# Side-chain swaps in a nanobody against a Nitrospirota arginase

The target is an arginase from Nitrospirota, possibly a single domain of it. The modelled binding site consists mostly of loops, with a few strand and helix residues.

Target sequence: MAIIFSIGVSADRTDRRQILPFESELRGYFRGLSSLKGILPTGLTDLDPYGDTRFEGERLLQLEQQVEGLLSILEPLYRQERLSAELEPPRVVGLERDPAGAPCGRAGALHFLTSLKDLSRQAREKNLPLLALGD

Starting binder, a 118-residue nanobody (VHH): QVKLEESGGGLVQAGGSLRLSCAASGSTFSILLMGWFRQAPGKEREFVADIFWKRGSTYYADSVKGRFTIYRDNYKNTVYLQMNSLKPEDTAVYYCNAVGSSDGERYWGQGTQVTVSS

Computed backbone of the complex, before any changes:
């Protein structure tokens, strides 16, 4: 099951040109990272894949903080040559289409988090909700 | 490579109906959502409707709510757009699109012309 992030006032009034998919494998990976101190990304791990979640106000700020926290932990972590298998992220949407075909789990996870950070910032600046739409 | 093939466009009188079809093909392609955008001459491409593939949740632009119905056939990897009560302002090239669940990329068909005469 996958989730789509999109900015809008309701599920049927989001900007369908700007969507960010969130794959179940990546959601499972972030759930497994809960043992990392300082970050429990409930805004990502607790999403209902069969329903819709609304981020605005305090909840949106909390999501932004959780995404930034994940980036601050994972960027230096992913610079290490070797990681245990549980710390290696799965392949992530978007980077599988690179012409080189390189393994891109780490870069894909960072790209997703960076994209979500930008989408969350846009929602806050526009004073619009960010919606997570489940499939 | 994913291919999207639209059909069902044409010329119709105002108040009439058309059904568009779009079939997705390509090895290993898993659909997250499929839908329709349209583009009238001199205008930007605009969203019409889409459907989440597994759960079947549907979403519509305000301008088509109550007149258009999107639905899918999972076995044929095909999405349909039933367009009723057509108006001249519905005249456009209608583009099928799909978002892949594994790559997150949006794929486009070549478009099918719908012309609604008054």
């Amino acid at each position: 099951m996958a989730i789509i992030f999109s900015i809008g006032v309701s599920a049927d009034r989001t900007d369908r040109r700007q969507i960010l998919p969130f794959e179940s494998e990546l959601r499972g990976y972030f759930r497994g990272l809960s043992s990392l101190k300082g970050i429990l990304p409930t805004g990502l791990t607790d999403l209902d894949p069969y329903g819709d979640t609304r981020f605005e106000g305090e909840r949106l700020l909390q999501l932004e903080q959780q995404v930034e926290g994940l980036l601050s932990i994972l960027e230096p972590l992913y610079r290490q040559e070797r990681l245990s298998a549980e710390l290696e992220p799965p392949r992530v949407v978007g980077l599988e289409r690179d012409p080189a075909g390189a393994p891109c789990g780490r870069a894909g996870a960072l790209h997703f988090l960076t994209s979500l950070k930008d989408l969350s910032r846009q929602a806050r600046e526009k004073n619009l909700p960010l919606l997570a739409l489940g499939d | 490579q994913v291919k999207l093939e639209e059909s069902g466009g044409g010329l119709v009188q105002a108040g009439g109906s058309l059904r568009l079809s779009c079939a997705a093909s390509g090895s290993t392609f898993s659909i997250l959502l499929m839908g329709w955008f349209r583009q009238a001459p001199g205008k930007e491409r605009e969203f019409v409707a889409d459907i989440f593939w597994k759960r079947g949740s549907t979403y519509y632009a305000d301008s088509v709510k109550g007149r258009f119905t999107i639905y899918r056939d999972n076995y044929k990897n095909t999405v349909y757009l039933q367009m009723n009560s057509l108006k001249p302002e519905d005249t456009a090239v209608y583009y099928c699109n799909a978002v892949g669940s594994s790559d997150g990329e949006r794929y486009w068909g070549q478009g099918t012309q719908v012309t609604v005469s008054s």

All structures and binding effects here are computed, not measured. Numbering is sequential along each chain, without an antibody scheme. Every swap is in the binder, and each mutant is built on and compared with the running best, initially the starting design.

## F29S

This swap replaces an aromatic CDR1 residue with a small polar one. The starting design has no reliable placement on the target, so the partners of its residues are unknown. Carrying F29S, the binder is predicted to bind about as before. Its placement stays uncertain, and the swap is not kept.

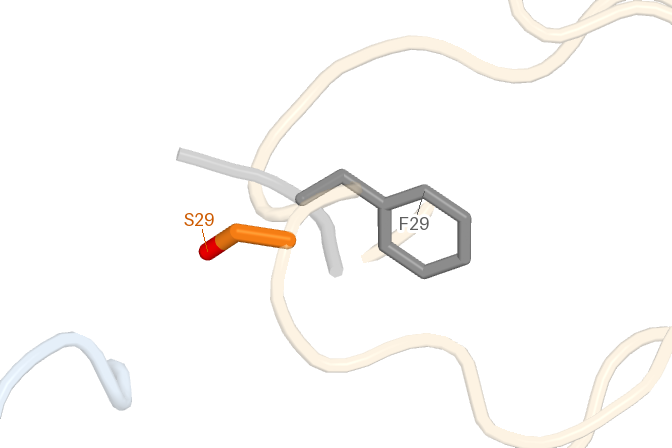
F29S, with the old side chain gray and the new one orange; target residues, blue in these close-ups, are too distant to appear here. Each close-up shows one of several predicted models, with close polar atoms joined by dashes; only those that persist from model to model count as bonds in the text.

## L32I/D50I

Isoleucine replaces a CDR1 leucine and a CDR2 aspartate, removing a negative charge. With L32I/D50I, the binder is expected to grip the target worse. No dependable contacts explain the decline, and the starting design remains the running best.

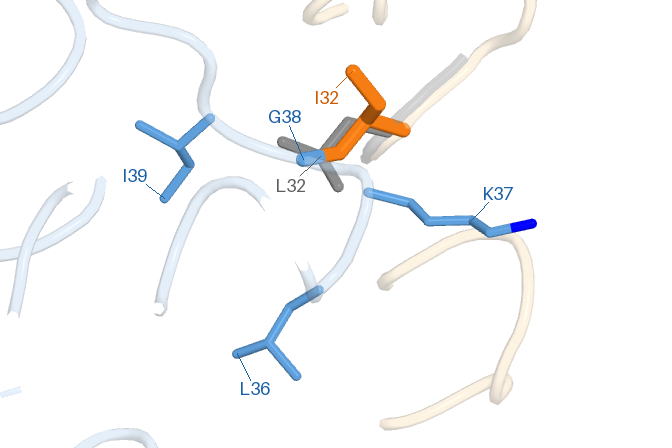
L32I, shown with target L36, K37, G38 and I39.

## L33F/F52A/Y59W/E105Q

CDR1 gains a ring, CDR2 loses one and enlarges another, and a CDR3 acid becomes an amide. The prediction, in short, is likely worse binding. The mutant has no trustworthy pose, and no single swap can be blamed.

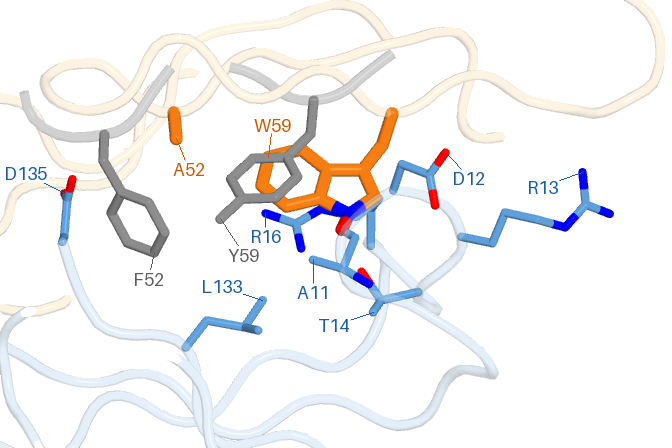
Y59W and F52A, shown with target D12, R13, R16, L133 and D135.

## L33G/E105Y

Binder L33 in CDR1 loses its side chain, while E105 in CDR3 becomes aromatic. The pair is a computed loss for binding. Glycine may loosen the loop, but there is no settled pose to support that inference.

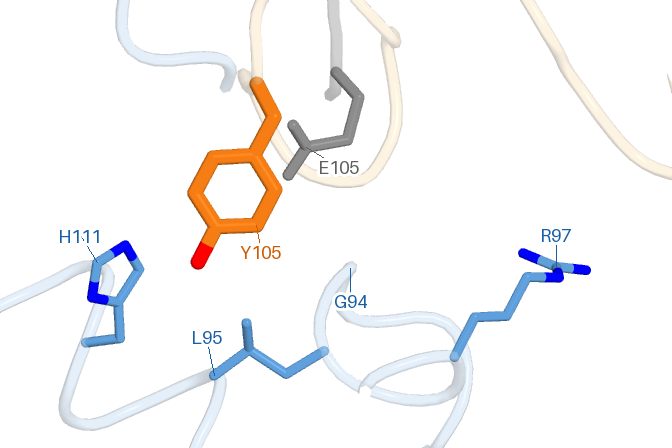
E105Y, shown with target G94, L95, R97 and H111.

## W53F/Y59H

Two CDR2 aromatics become smaller while keeping a ring. If the binder acquires W53F/Y59H, the complex is expected to be about as stable as before. Its geometry remains unresolved, and neither swap is retained.

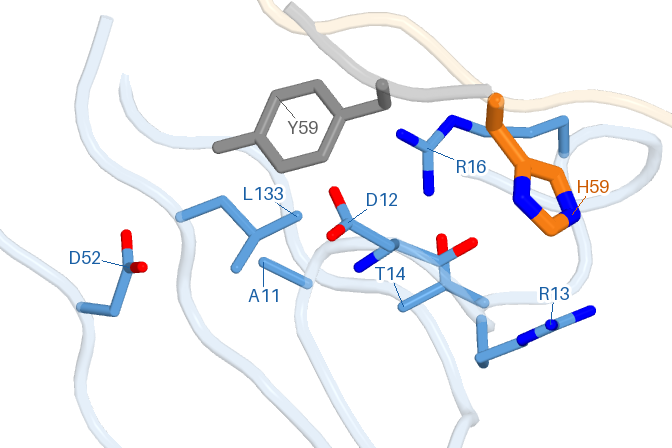
Y59H, shown with target D12, R13, R16, D52 and L133.

## K54S/R55S/D103N/E105V

These swaps neutralize two basic residues in CDR2 and two acidic ones in CDR3. This mutant is predicted to bind the target worse. Without a reliable pose, it is unclear whether any particular charge pairing is lost.

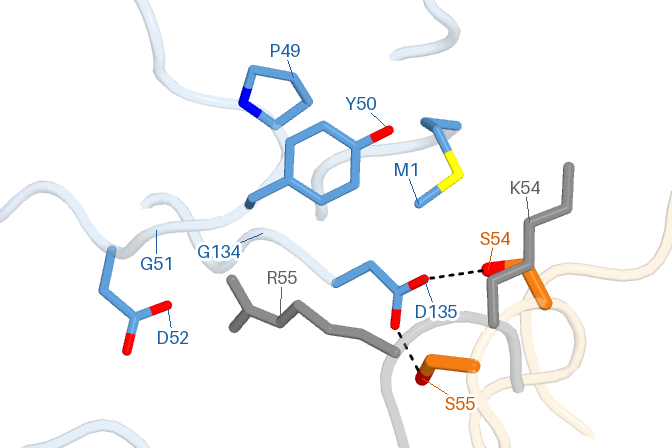
R55S and K54S, shown with target M1, Y50, D52, G134 and D135.

## L33Y/S102Y

Tyrosines replace a CDR1 leucine and a CDR3 serine. Bearing both, the binder is modelled as binding less readily. The added aromatic surface yields no clear placement, so the cause is unknown. The starting design is still the running best.

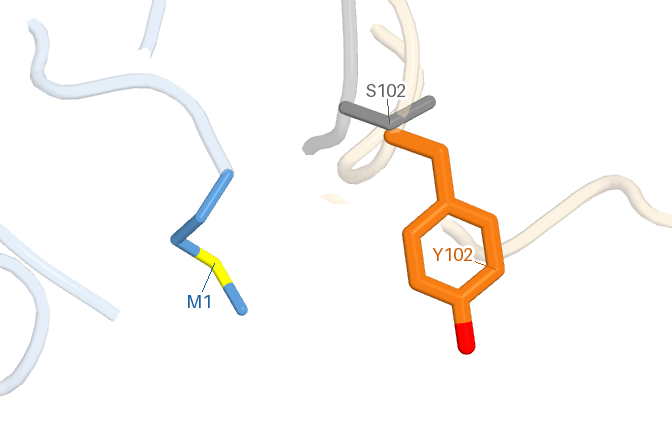
S102Y, shown with target M1.

## Y59A/D103S

A CDR2 tyrosine shrinks to alanine and a CDR3 aspartate becomes serine; neither old residue has known partners. With Y59A/D103S, the binder is predicted to grip the target better, and this mutant becomes the running best.

A defined pose now emerges. Binder A59 rests against target D12, while binder S103 only grazes target V93. Less bulk at position 59 may let CDR2 settle, and losing an acid may suit a site with several carboxylates, but the two contributions cannot be separated.

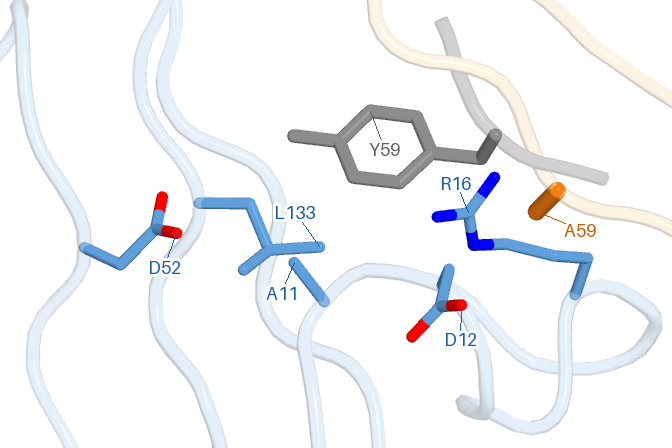
Y59A, shown with target A11, D12, R16, D52 and L133.

## R55S/G104D

Binder R55 in CDR2 forms a salt bridge with target D52 and a hydrogen bond to the backbone of target G134. It also lies against target D135 and hydrogen-bonds to it through its own backbone. Binder G104 in CDR3 brushes target P21.

In brief, R55S/G104D is computed to bind far worse. The defined pose disappears. Serine cannot replace the salt bridge, which is a plausible cause, although the new aspartate may also contribute.

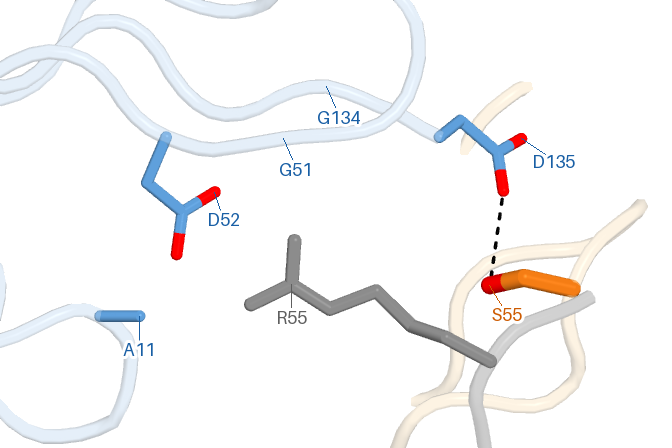
R55S, shown with target A11, G51, D52, G134 and D135.

## T58N/A59K/G100Q/G104N

Four small residues become larger polar ones. In CDR2, binder T58 skims target D12 and binder A59 sits against it. In CDR3, G100 has no consistent partner and G104 lightly meets target P21. The set is a large predicted loss for binding. No reliable pose remains. Lysine may crowd position 59 despite its complementary charge, or CDR3 may lose useful flexibility.

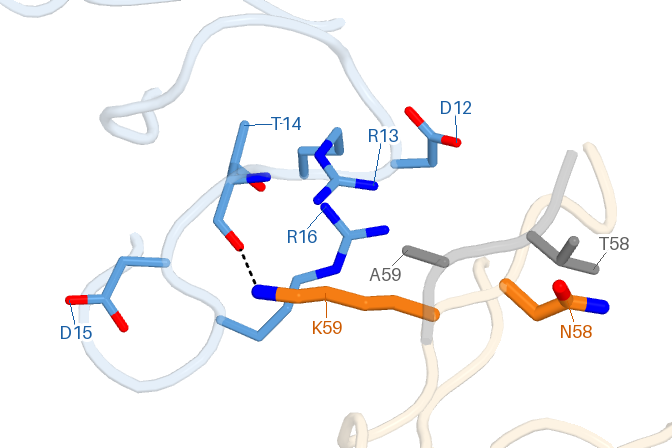
A59K and T58N, shown with target D12, R13, T14, D15 and R16.

## L33F/D50G/S101R/E105V

Binder L33 in CDR1 contacts target I4, and binder D50 in CDR2 forms a salt bridge with target R16. In CDR3, S101 just reaches target A2, and E105 has no steady partner. With these four swaps, the complex is expected to be about as stable as before, so none is carried forward.

Binder G50 gives up the salt bridge, but R101 makes one with target D135 and lies against target A2 and E23. Binder F33 meets target R16 and I19, binder V105 meets target L95, and neighbouring contacts rearrange. Gains and losses appear to cancel.

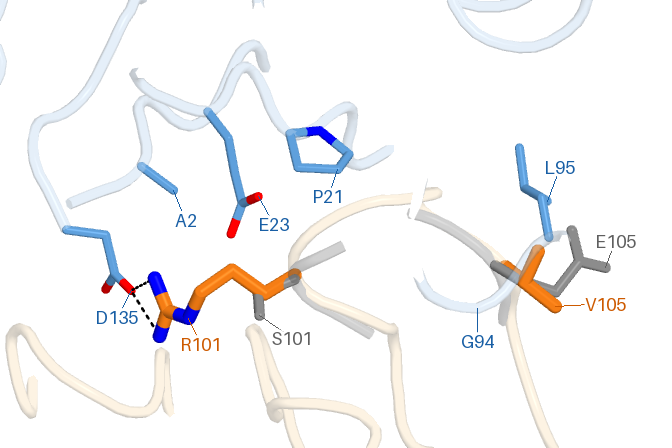
S101R and E105V, shown with target A2, E23, L95 and D135.

## A59D

This single CDR2 swap puts a carboxylate where alanine touches target D12. The A59D mutant is predicted to bind far worse. It can no longer be placed reliably. Repulsion from target D12 is a likely factor, and size may matter too, since the mutant with lysine here also fares poorly.

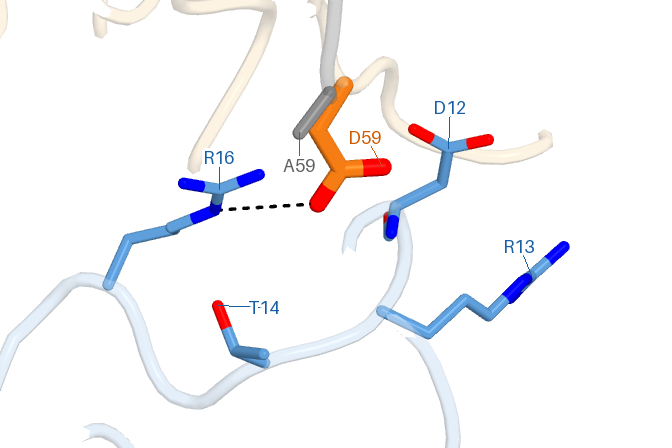
A59D, shown with target D12, R13, T14 and R16.

## R55E

This swap reverses the charge of the CDR2 residue that engages target D52, G134 and D135. Carrying R55E, the binder is expected to bind far less readily. The pose is lost, probably because glutamate turns an attraction to this acidic patch into a repulsion. Y59A/D103S remains the running best.

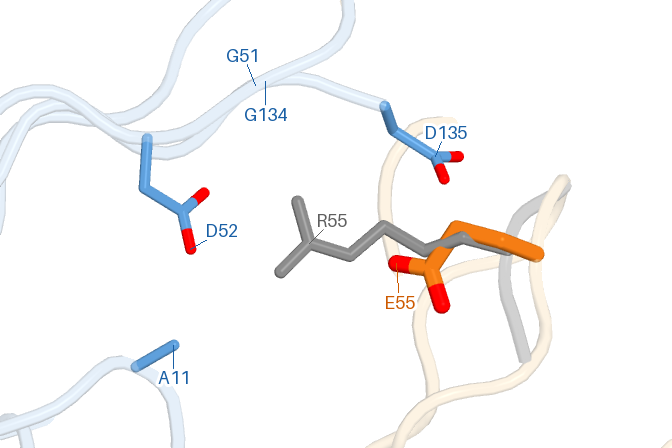
R55E, shown with target A11, G51, D52, G134 and D135.

## K54R/G100N/S102R/E105R

Binder K54 in CDR2 lies against target D135 and makes a backbone hydrogen bond to it. In CDR3, S102 grazes target E23, while binder G100 and E105 lack stable contacts. With all four swaps, the binder is modelled as gripping the target better, giving a new running best.

Binder R105 forms a salt bridge with target D98, and binder R102 rests on target E23. Binder R54 only brushes target M1 and D135, as binder N100 does target P21 and E96. Positive charge facing target acids plausibly helps, though no swap is tested alone.

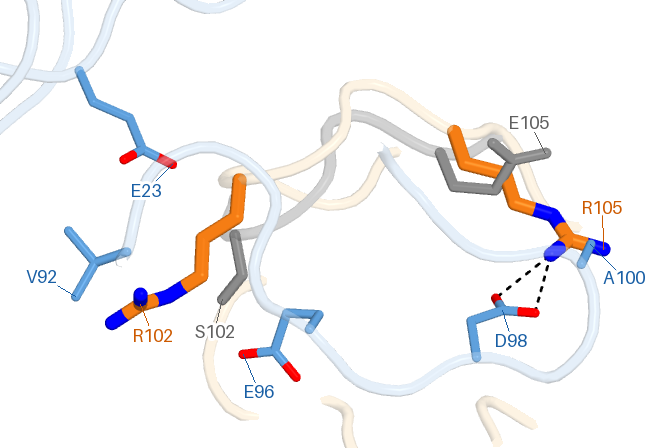
S102R and E105R, shown with target E23, V92, E96 and D98.

## F52Y/A59G

In CDR2, binder F52 nestles against target I4, R16 and L133, and binder A59 against target D12. The swaps add a hydroxyl and remove a methyl group. The prediction, in short, is much worse binding, and both are dropped.

Binder Y52 keeps target I4 and R16 but loses L133, while binder G59 scarcely reaches target D12 and R16. The hydroxyl may suit this partly nonpolar patch poorly, and glycine may give too little packing. Either or both could be responsible.

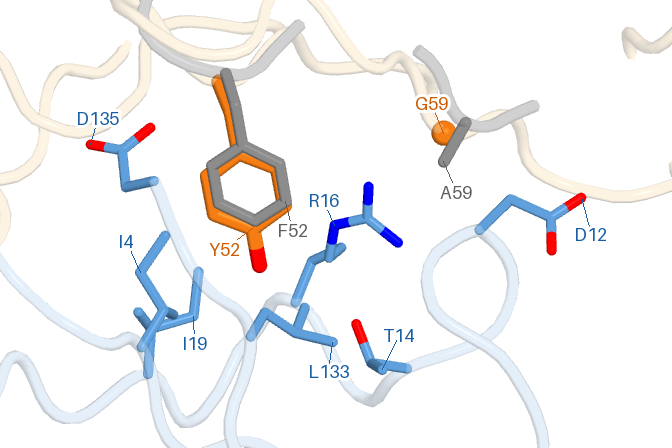
F52Y and A59G, shown with target I4, D12, R16 and L133.

## R55K

Lysine keeps the positive charge of binder R55, which pairs with target D52 and hydrogen-bonds to target G134 and D135. R55K is a large computed gain for binding and joins the running best.

Binder K55 retains those bonds and also presses against target D135. The pose shifts: binder L32 and F52 reach target D135, and framework E44 forms a salt bridge with target R17. In exchange, binder L33, R45 and F52 lose contacts with target I19, R17 and I4, respectively. The slimmer lysine tip may allow a better seating while preserving the charge pair.

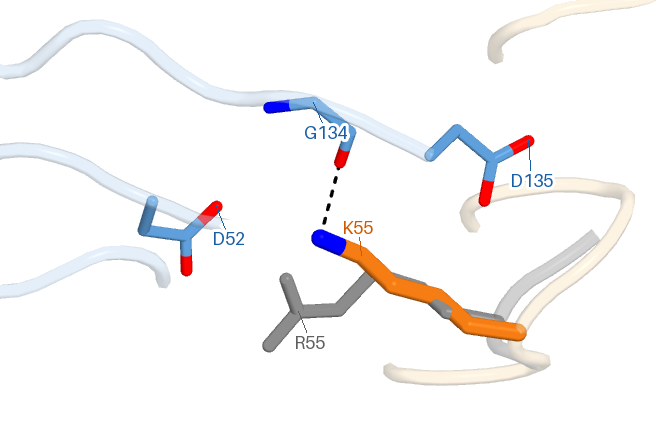
R55K, shown with target D52, G134 and D135.

## K54R/R55K/Y59A/G100N/S102R/D103S/E105R

The overall best design carries these seven swaps. It is predicted to bind far better than the starting design, and its interface is modelled with confidence.

Final sequence: QVKLEESGGGLVQAGGSLRLSCAASGSTFSILLMGWFRQAPGKEREFVADIFWRKGSTAYADSVKGRFTIYRDNYKNTVYLQMNSLKPEDTAVYYCNAVNSRSGRRYWGQGTQVTVSS

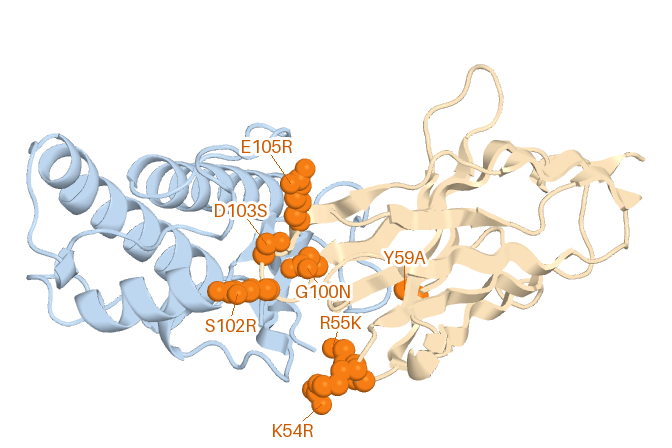
The whole final complex, with the target pale blue, the binder pale orange and side chains that differ from the start as orange spheres.

## What the target wants from a binder

The predictions favor positive side chains facing the target's acids. The clearest case is binder position 55, where lysine pairs with target D52 and outperforms arginine. Beside it, binder R54 engages target Y50 and D135. In CDR3, R102 and R105 pair with target E25 and D98 in the final model, although these three arginines are supported only as part of a group of swaps.

The target's basic loop takes the opposite charge: binder D62, D50 and E44 pair with target R13, R16 and R17, respectively. Framework F37 and F47 add packing around target R16. Nonpolar binder residues fill out the interface, with L32 on target A2 and I4, F52 on target L133, and the small A59 on target D12.

The predictions most clearly disfavor an acid at binder position 55 or 59. Evidence from combined swaps also argues against serine at 55, tyrosine at 52, and lysine or glycine at 59.